Biochemist: The target is a GIY-YIG domain-containing protein: METYSVYIITNKPKGVLYIGVTKDLKRRIRQHKNKVHPTTFSARYNLNILVYFENHEEKESALLREKRIKKWNRDWKVELIEKTNPNWEDLISEIK

The starting nanobody, numbered sequentially, is: EVQLVESGGGLVQAGGSLRLSCVASGINIDRHPIAWYRQPPGNERDWVATILGSIADYADSVKGRFTVSRDNAKNTLYLQMNSLEPEDTATYYCWDFRNAIWGQGTLVTVSS

Folding the sequences together gives this model.
């Protein structure tokens, strides 16, 4: 089963947040950590700690979820992270 | 082993109400974002509602008519469906976003 990931990265606990979608989460997070695209928002703010992810079976579901989360106020985004990851740990080792 | 088991589906007349249950095992529903999806006959699954913490989010087509809630002591997610319409006819599923697991589904049929 092919899945799509909606994910959130940051630079530090309660730091700057970036929400993205990818079909290869491990590769995408490595790209963020290596700054493969150095002029992007995430590279400029050193956003490379994976603090949240969700699996979606279909691309359209992932894109809708990403769009909705991006419109949330910051407090909701922080609550989403802290309910699943209260210590803001890097979840890269949890990607299967 | 993670399992999600939906129940509470059935036949209801338009304008009626039903409450669906999704019982989880192997996970703590308080710590996982869980969603309700539905699959109308002959169509793909559509997102209905998601809950985690104090955040409940709804598809526009059900907002104001459906309410998602949970009982952490029973590790159970609920979907209260009011003012049902024939277009709400579907098999309703729970989805665990972290483990990528569906339940088996429960059929809701809304007659006119």
């Amino acid at each position: 089963m092919e899945t799509y990931s909606v994910y959130i990265i940051t630079n530090k606990p309660k730091g700057v947040l970036y929400i993205g979608v990818t079909k290869d989460l491990k590769r995408r997070i490595r790209q963020h950590k290596n700054k493969v695209h150095p002029t992007t928002f995430s590279a400029r703010y050193n956003l490379n700690i994976l603090v949240y992810f969700e699996n979606h079976e279909e691309k359209e579901s992932a894109l809708l979820r990403e769009k909705r989360i991006k419109k949330w106020n910051r407090d909701w985004k922080v609550e989403l992270i802290e309910k699943t990851n209260p210590n803001w740990e890097d979840l890269i080792s949890e990607i299967k | 082993e993670v399992q999600l088991v939906e129940s509470g589906g059935g036949l209801v007349q338009a304008g009626g109400s039903l409450r669906l249950s999704c019982v989880a095992s192997g996970i703590n529903i308080d710590r996982h974002p869980i969603a309700w999806y539905r699959q109308p006959p002959g169509n793909e699954r559509d997102w209905v509602a998601t809950i985690l913490g104090s955040i409940a989010d709804y598809a526009d087509s059900v907002k104001g008519r459906f309410t998602v809630s949970r009982d952490n002591a029973k590790n159970t997610l609920y979907l209260q469906m009011n003012s049902l319409e024939p277009e709400d006819t579907a098999t309703y599923y729970c989805w665990d976003f972290r483990n990528a697991i569906w339940g088996q589904g429960t059929l809701v049929t809304v007659s006119s």

Structural biologist: All structures and binding effects here are a model's predictions, presumably reasonable guesses but never measurements.

Biochemist: The first trial combines D57Q in CDR2 with F97N in CDR3. What happens?

Structural biologist: It ranks far worse, with no reliable placement on the target. The binder's Asp57 had a salt bridge to target Arg68, while Phe97 lay against target Glu54 and His56 and hydrogen-bonded through its backbone to Asn55. Losing the charge, the ring or both could be responsible.

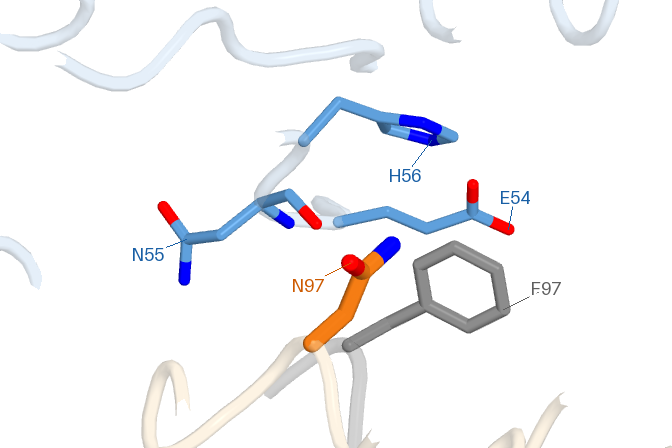
F97N laid onto the parent's pose near target Glu54, Asn55 and His56, with the old side chain gray, the new orange and target residues blue. In every panel, a dashed line is a polar contact in that particular model; the text goes by what most predictions agree on, which may be fewer bonds.

Biochemist: What about I55L in CDR2 with W95F in CDR3?

Structural biologist: The pair is predicted to diminish binding greatly, and no dependable pose emerges. In the parent, Ile55 nestles against target Trp72, Trp76 and Glu79, and Trp95 hydrogen-bonds to the target's Asn55 backbone. Leucine branches differently, and phenylalanine lacks the indole NH donor.

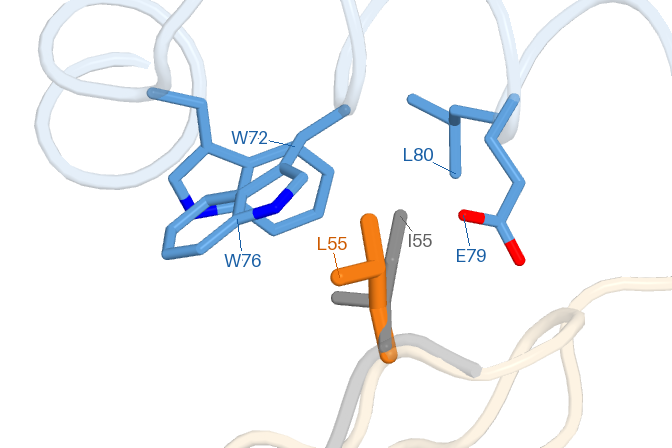
I55L beside target Trp72, Trp76, Glu79 and Leu80.

Biochemist: And S54E with D57S, both in CDR2?

Structural biologist: That is computed to be very unfavorable. Ser54's hydrogen bonds to target Glu79 disappear, and its replacement only grazes Lys83, perhaps repelled by Glu79. Ser57 loses the Arg68 salt bridge, and contacts with target Tyr52, Ser61 and Glu57 also go.

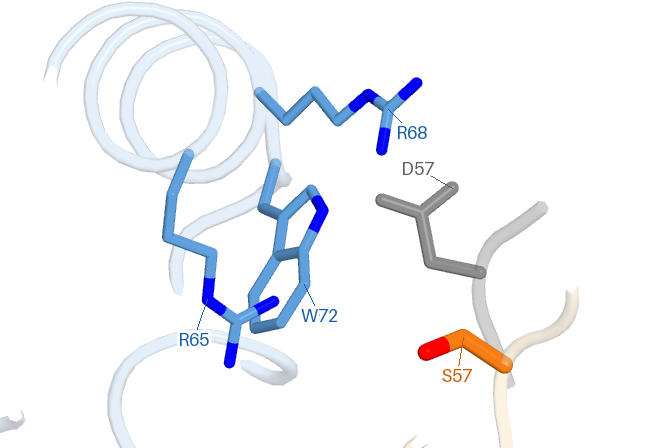
D57S near target Arg65, Arg68 and Trp72.

Biochemist: How does A100R in CDR3 fare?

Structural biologist: It is inferior by the score. Arginine keeps alanine's contact with target Asn55 and adds a hydrogen bond to Thr3, so the contacts don't explain the decline.

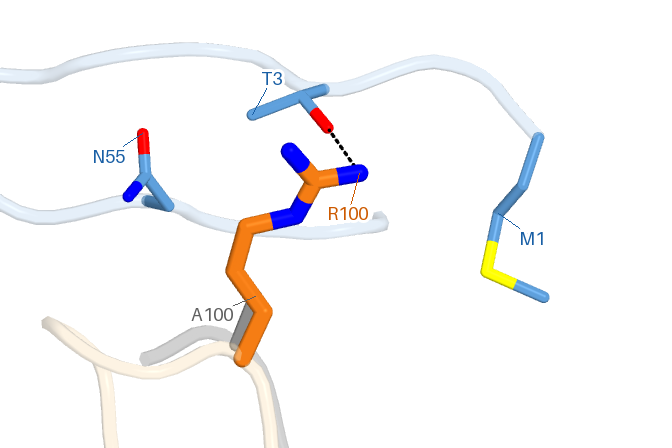
A100R with target Met1, Thr3 and Asn55.

Biochemist: Next are L52V in CDR2 and F97Y in CDR3.

Structural biologist: This design ranks better and becomes the parent. Valine retains leucine's contacts with target Leu80 and Lys83 but no longer reaches Thr84. Tyrosine preserves the ring against Glu54 and His56 and the backbone bonds to Asn55. Neither adds a contact, so the source of the gain is unclear.

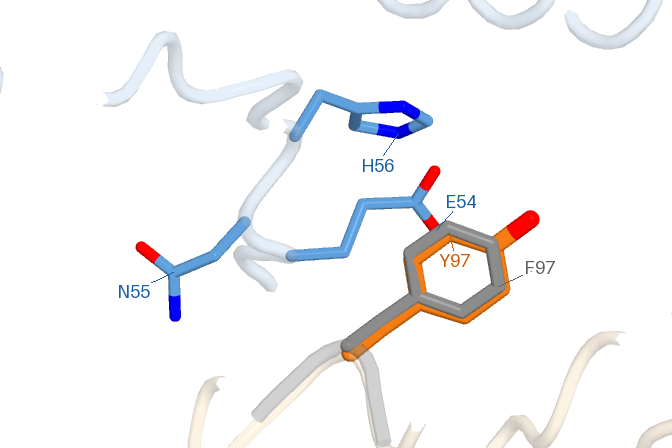
F97Y against target Glu54, Asn55 and His56.

Biochemist: What does D30Y in CDR1 do?

Structural biologist: The score is about level, so the parent stays. The salt bridge to target Lys83 gives way to a glancing touch. Elsewhere, the binder's Pro33 meets target Glu54 and its Asn99 hydrogen-bonds to target Lys96, possibly compensating.

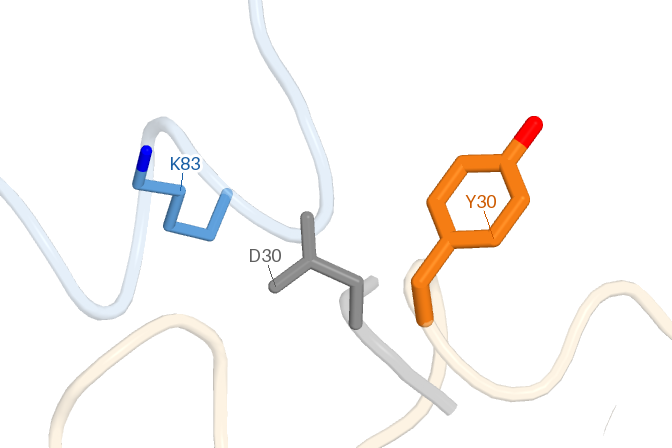
D30Y near target Lys83.

Biochemist: And G53N in CDR2?

Structural biologist: It is much less likely to bind, by the model. Glycine only brushed target Glu79 and Lys83. Asparagine hydrogen-bonds to the former and leans on the latter, but the binder's Trp95 loses contact with target Glu57. A side chain here may strain the loop or displace the binder.

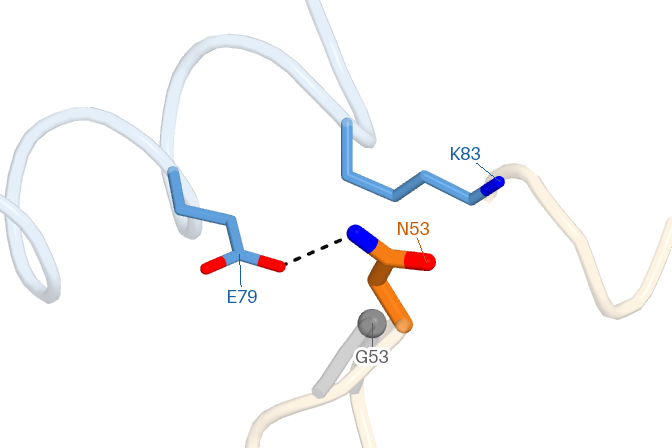
G53N beside target Glu79 and Lys83.

Biochemist: What comes of P33T in CDR1?

Structural biologist: It is predicted to boost binding and is carried forward. Proline rested against target Tyr52 and Thr84, whereas threonine hydrogen-bonds to Tyr52. That polar partner plausibly outweighs the losses, which include the binder's Ile55 contact with target Leu80 and its Arg98 bond to the target's Phe53 backbone.

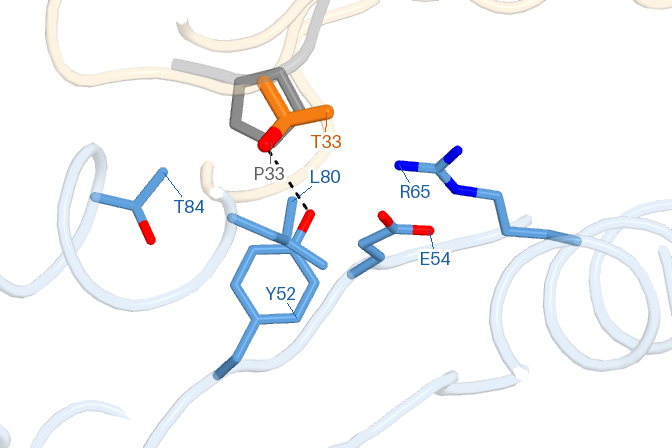
P33T among target Tyr52, Glu54, Arg65, Leu80 and Thr84.

Biochemist: Now A56T and D57E, together in CDR2?

Structural biologist: The pair is superior by the score, giving a new parent. Position 56 makes no lasting target contact either way. The binder's longer Glu57 moves the salt bridge from target Arg68 to Arg65, lies against Arg68 and Trp72, and hydrogen-bonds to Trp72. Meanwhile, its Trp47 leaves target Leu64 and its Tyr58 loses a backbone bond to Arg68. Glutamate's reach is a plausible explanation, though neither mutation appears alone.

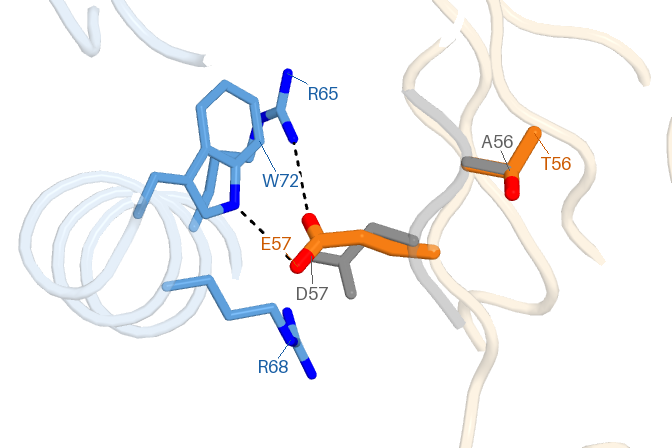
D57E and A56T near target Arg65, Arg68 and Trp72.

Biochemist: What if G53N is paired with S54G?

Structural biologist: The result ranks far worse and has no trustworthy pose. G53N was already costly alone, and glycine at 54 removes the hydroxyl that bonded to target Glu79. Any extra flexibility does not rescue it.

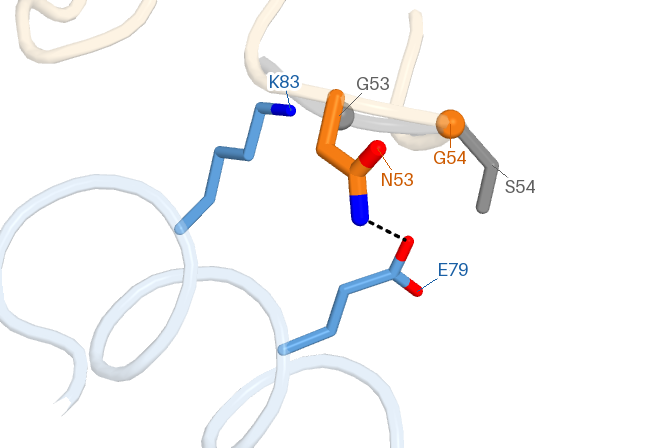
G53N and S54G by target Glu79 and Lys83.

Biochemist: How about T50I and I55E in CDR2?

Structural biologist: They are computed to be strongly unfavorable, and the model cannot settle on a complex. Thr50 only skimmed target Arg65. Replacing Ile55 with glutamate would put a negative charge by the target's tryptophans and Glu79, probably a poor match, though T50I may contribute.

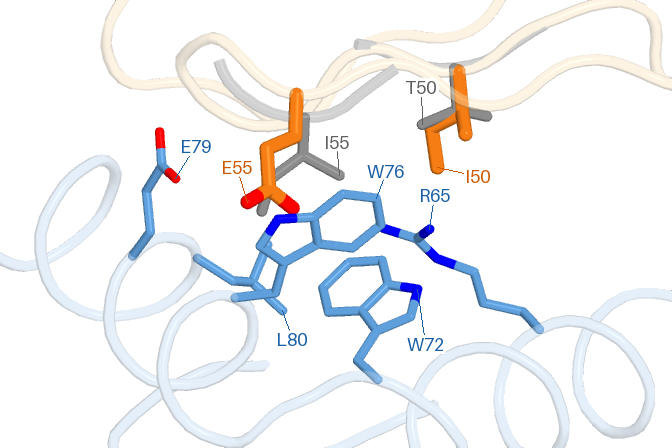
I55E and T50I laid onto the parent's pose near target Arg65, Trp72, Trp76 and Glu79.

Biochemist: And D30E in CDR1?

Structural biologist: Predicted binding is essentially unchanged, and the parent is kept. Despite its charge, glutamate hardly reaches target Lys83, and the binder's Glu57 slips off target Arg68. As with tyrosine, the salt bridge at 30 seems dispensable.

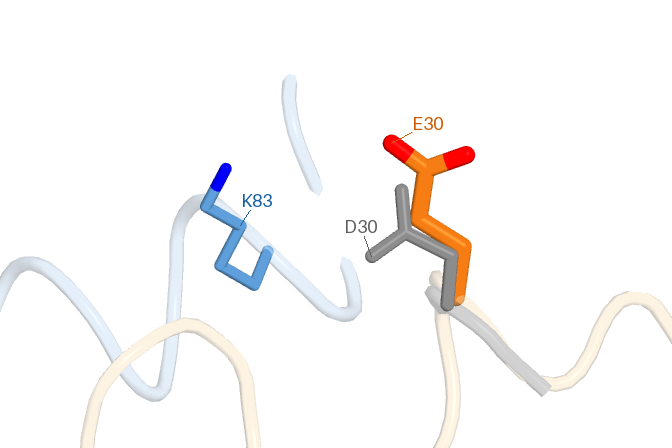
D30E near target Lys83.

Biochemist: What follows from I55Y with W95N?

Structural biologist: By the model, binding becomes far less likely. Tyr55 still meets target Trp72 and Trp76, but not Glu79. The small Asn95 loses tryptophan's hydrogen bond and its packing against target Asn55 and Glu57. A salt bridge from framework Arg45 to target Glu57 appears without making up the difference.

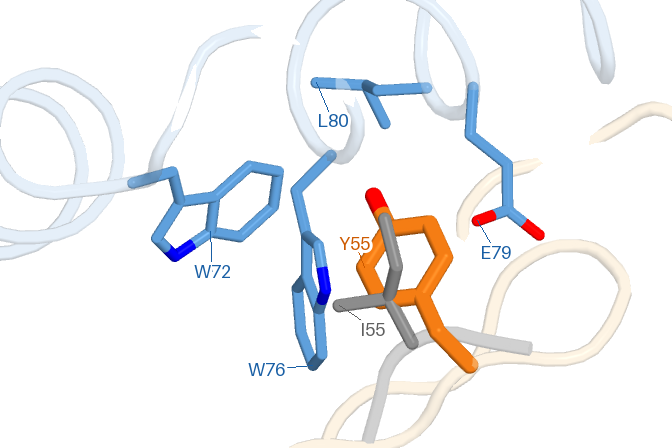
I55Y beside target Trp72, Trp76, Glu79 and Leu80.

Biochemist: Take H32Y in CDR1 with G53F in CDR2.

Structural biologist: That variant is markedly inferior by the score. Position 32 loses its faint contact with target Thr84, while Phe53 presses against target Glu79 and Lys83, and the Arg45 salt bridge again appears. This fits a preference for glycine at 53, although H32Y may share the blame.

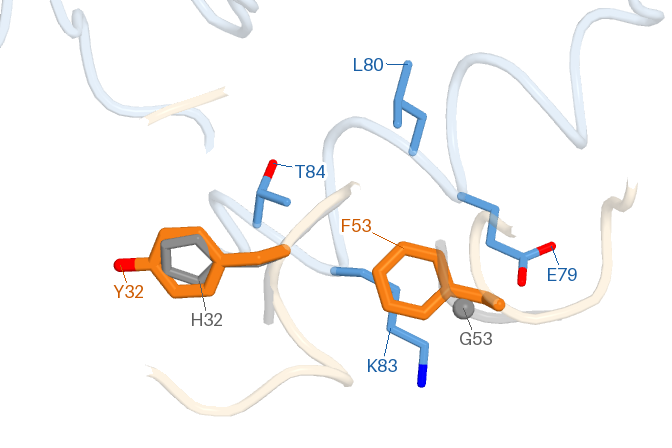
G53F and H32Y near target Glu79, Leu80, Lys83 and Thr84.

Biochemist: What about Y97I and R98T in CDR3?

Structural biologist: Together they are predicted to diminish binding sharply, leaving the pose uncertain. Isoleucine removes the ring that lay against target Glu54 and His56. Threonine lacks the length and charge that let Arg98 rest on target Phe53 and form a salt bridge with Glu94.

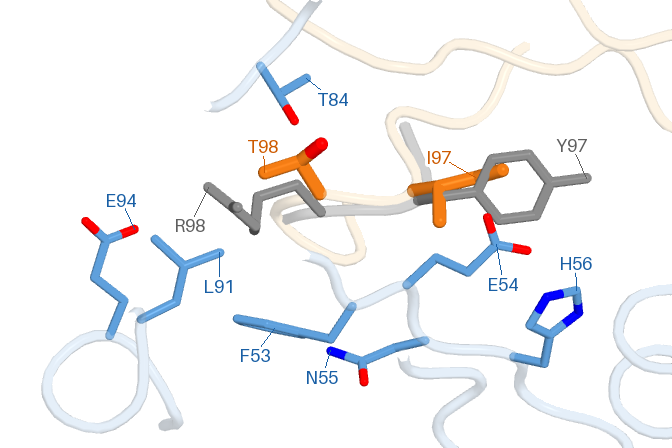
Y97I and R98T near target Phe53, Glu54, Asn55, His56 and Glu94.

Biochemist: And D30K with I55T?

Structural biologist: The combination ranks much worse. Lys30 gives up the salt bridge and scarcely meets target Lys83, now a like charge. Thr55 hydrogen-bonds to target Glu79 but abandons both tryptophans, and the binder's Glu57 loses its packing on target Arg68. Position 30's earlier tolerance points toward I55T, without isolating it.

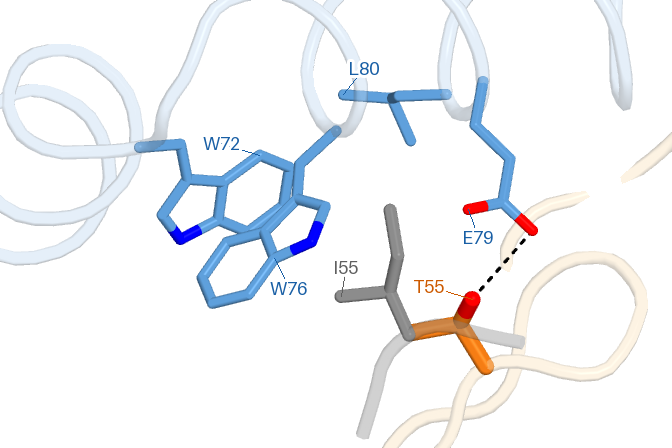
I55T beside target Trp72, Trp76, Glu79 and Leu80.

Biochemist: How do S54P and Y97R fare?

Structural biologist: They are computed to be highly unfavorable, with no credible docking. Proline has neither a hydroxyl nor a backbone NH to offer target Glu79. Arginine at 97 might seem suited to target Glu54, but it sacrifices the aromatic ring.

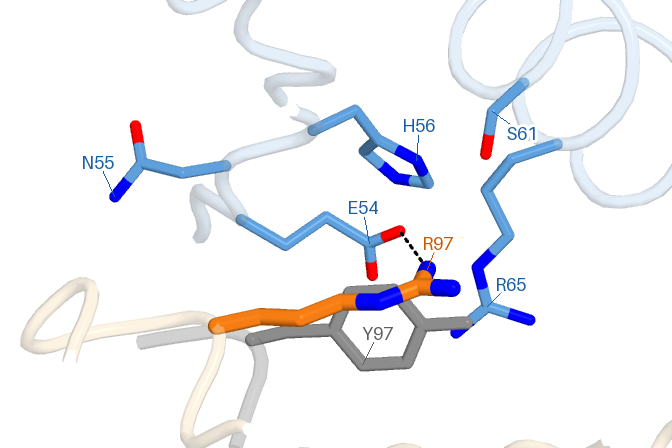
Y97R near target Glu54, Asn55, His56, Ser61 and Arg65.

Biochemist: What about V52N with R98H?

Structural biologist: This design is far inferior by the score. The binder's Asn52 keeps valine's contact with target Leu80 and adds Lys83, but sets a polar amide against a hydrophobic side chain. His98 keeps the backbone bond to target Asn55, yet shifts from Phe53 to Tyr52 and Thr84 and loses the Glu94 salt bridge. Either change could hurt.

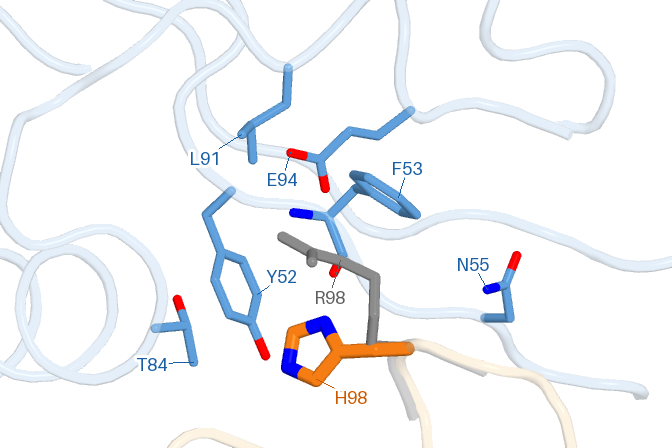
R98H among target Tyr52, Phe53, Asn55, Thr84 and Glu94.

Biochemist: Which design is best overall?

Structural biologist: The one carrying P33T, L52V, A56T, D57E and F97Y, which ranks far better than the start and has a confidently predicted interface: EVQLVESGGGLVQAGGSLRLSCVASGINIDRHTIAWYRQPPGNERDWVATIVGSITEYADSVKGRFTVSRDNAKNTLYLQMNSLEPEDTATYYCWDYRNAIWGQGTLVTVSS

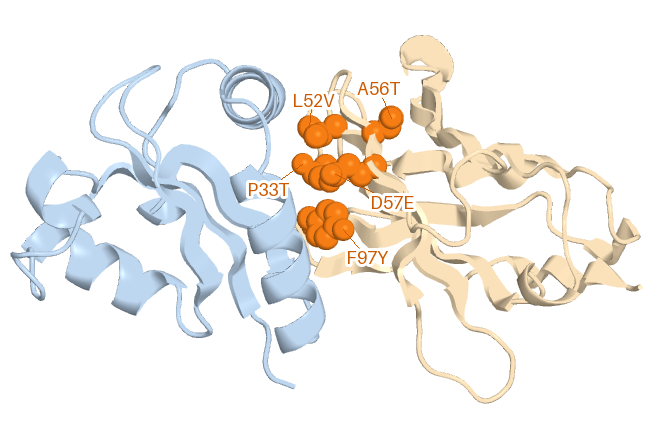
The final complex, with the target pale blue, the binder pale orange and the mutated side chains as orange spheres.

Biochemist: So what does this target want from a binder?

Structural biologist: Along the target's strand from Tyr52 to His56, the predictions favor a hydrogen-bonding threonine at binder position 33, tryptophan at 95, an aromatic ring at 97 with backbone bonds to Asn55, and arginine at 98 reaching Glu94. Framework Tyr37, Trp47 and Trp102 support these by engaging target Ser61, Arg68 and Glu57, respectively.

Against the helical face, they favor a small hydrophobic residue at 52 for target Leu80, glycine at 53, serine at 54 for Glu79, isoleucine at 55 for Trp72 and Trp76, and glutamate at 57 for Arg65, Arg68 and Trp72. Most of these preferences are inferred from paired mutations.

Binder position 30 tolerates tyrosine or glutamate. The predictions argue against a side chain at 53, arginine at 100, replacing Ile55 or Trp95, and giving up the ring at 97 or the charges at 57 and 98, even when a new contact is on offer.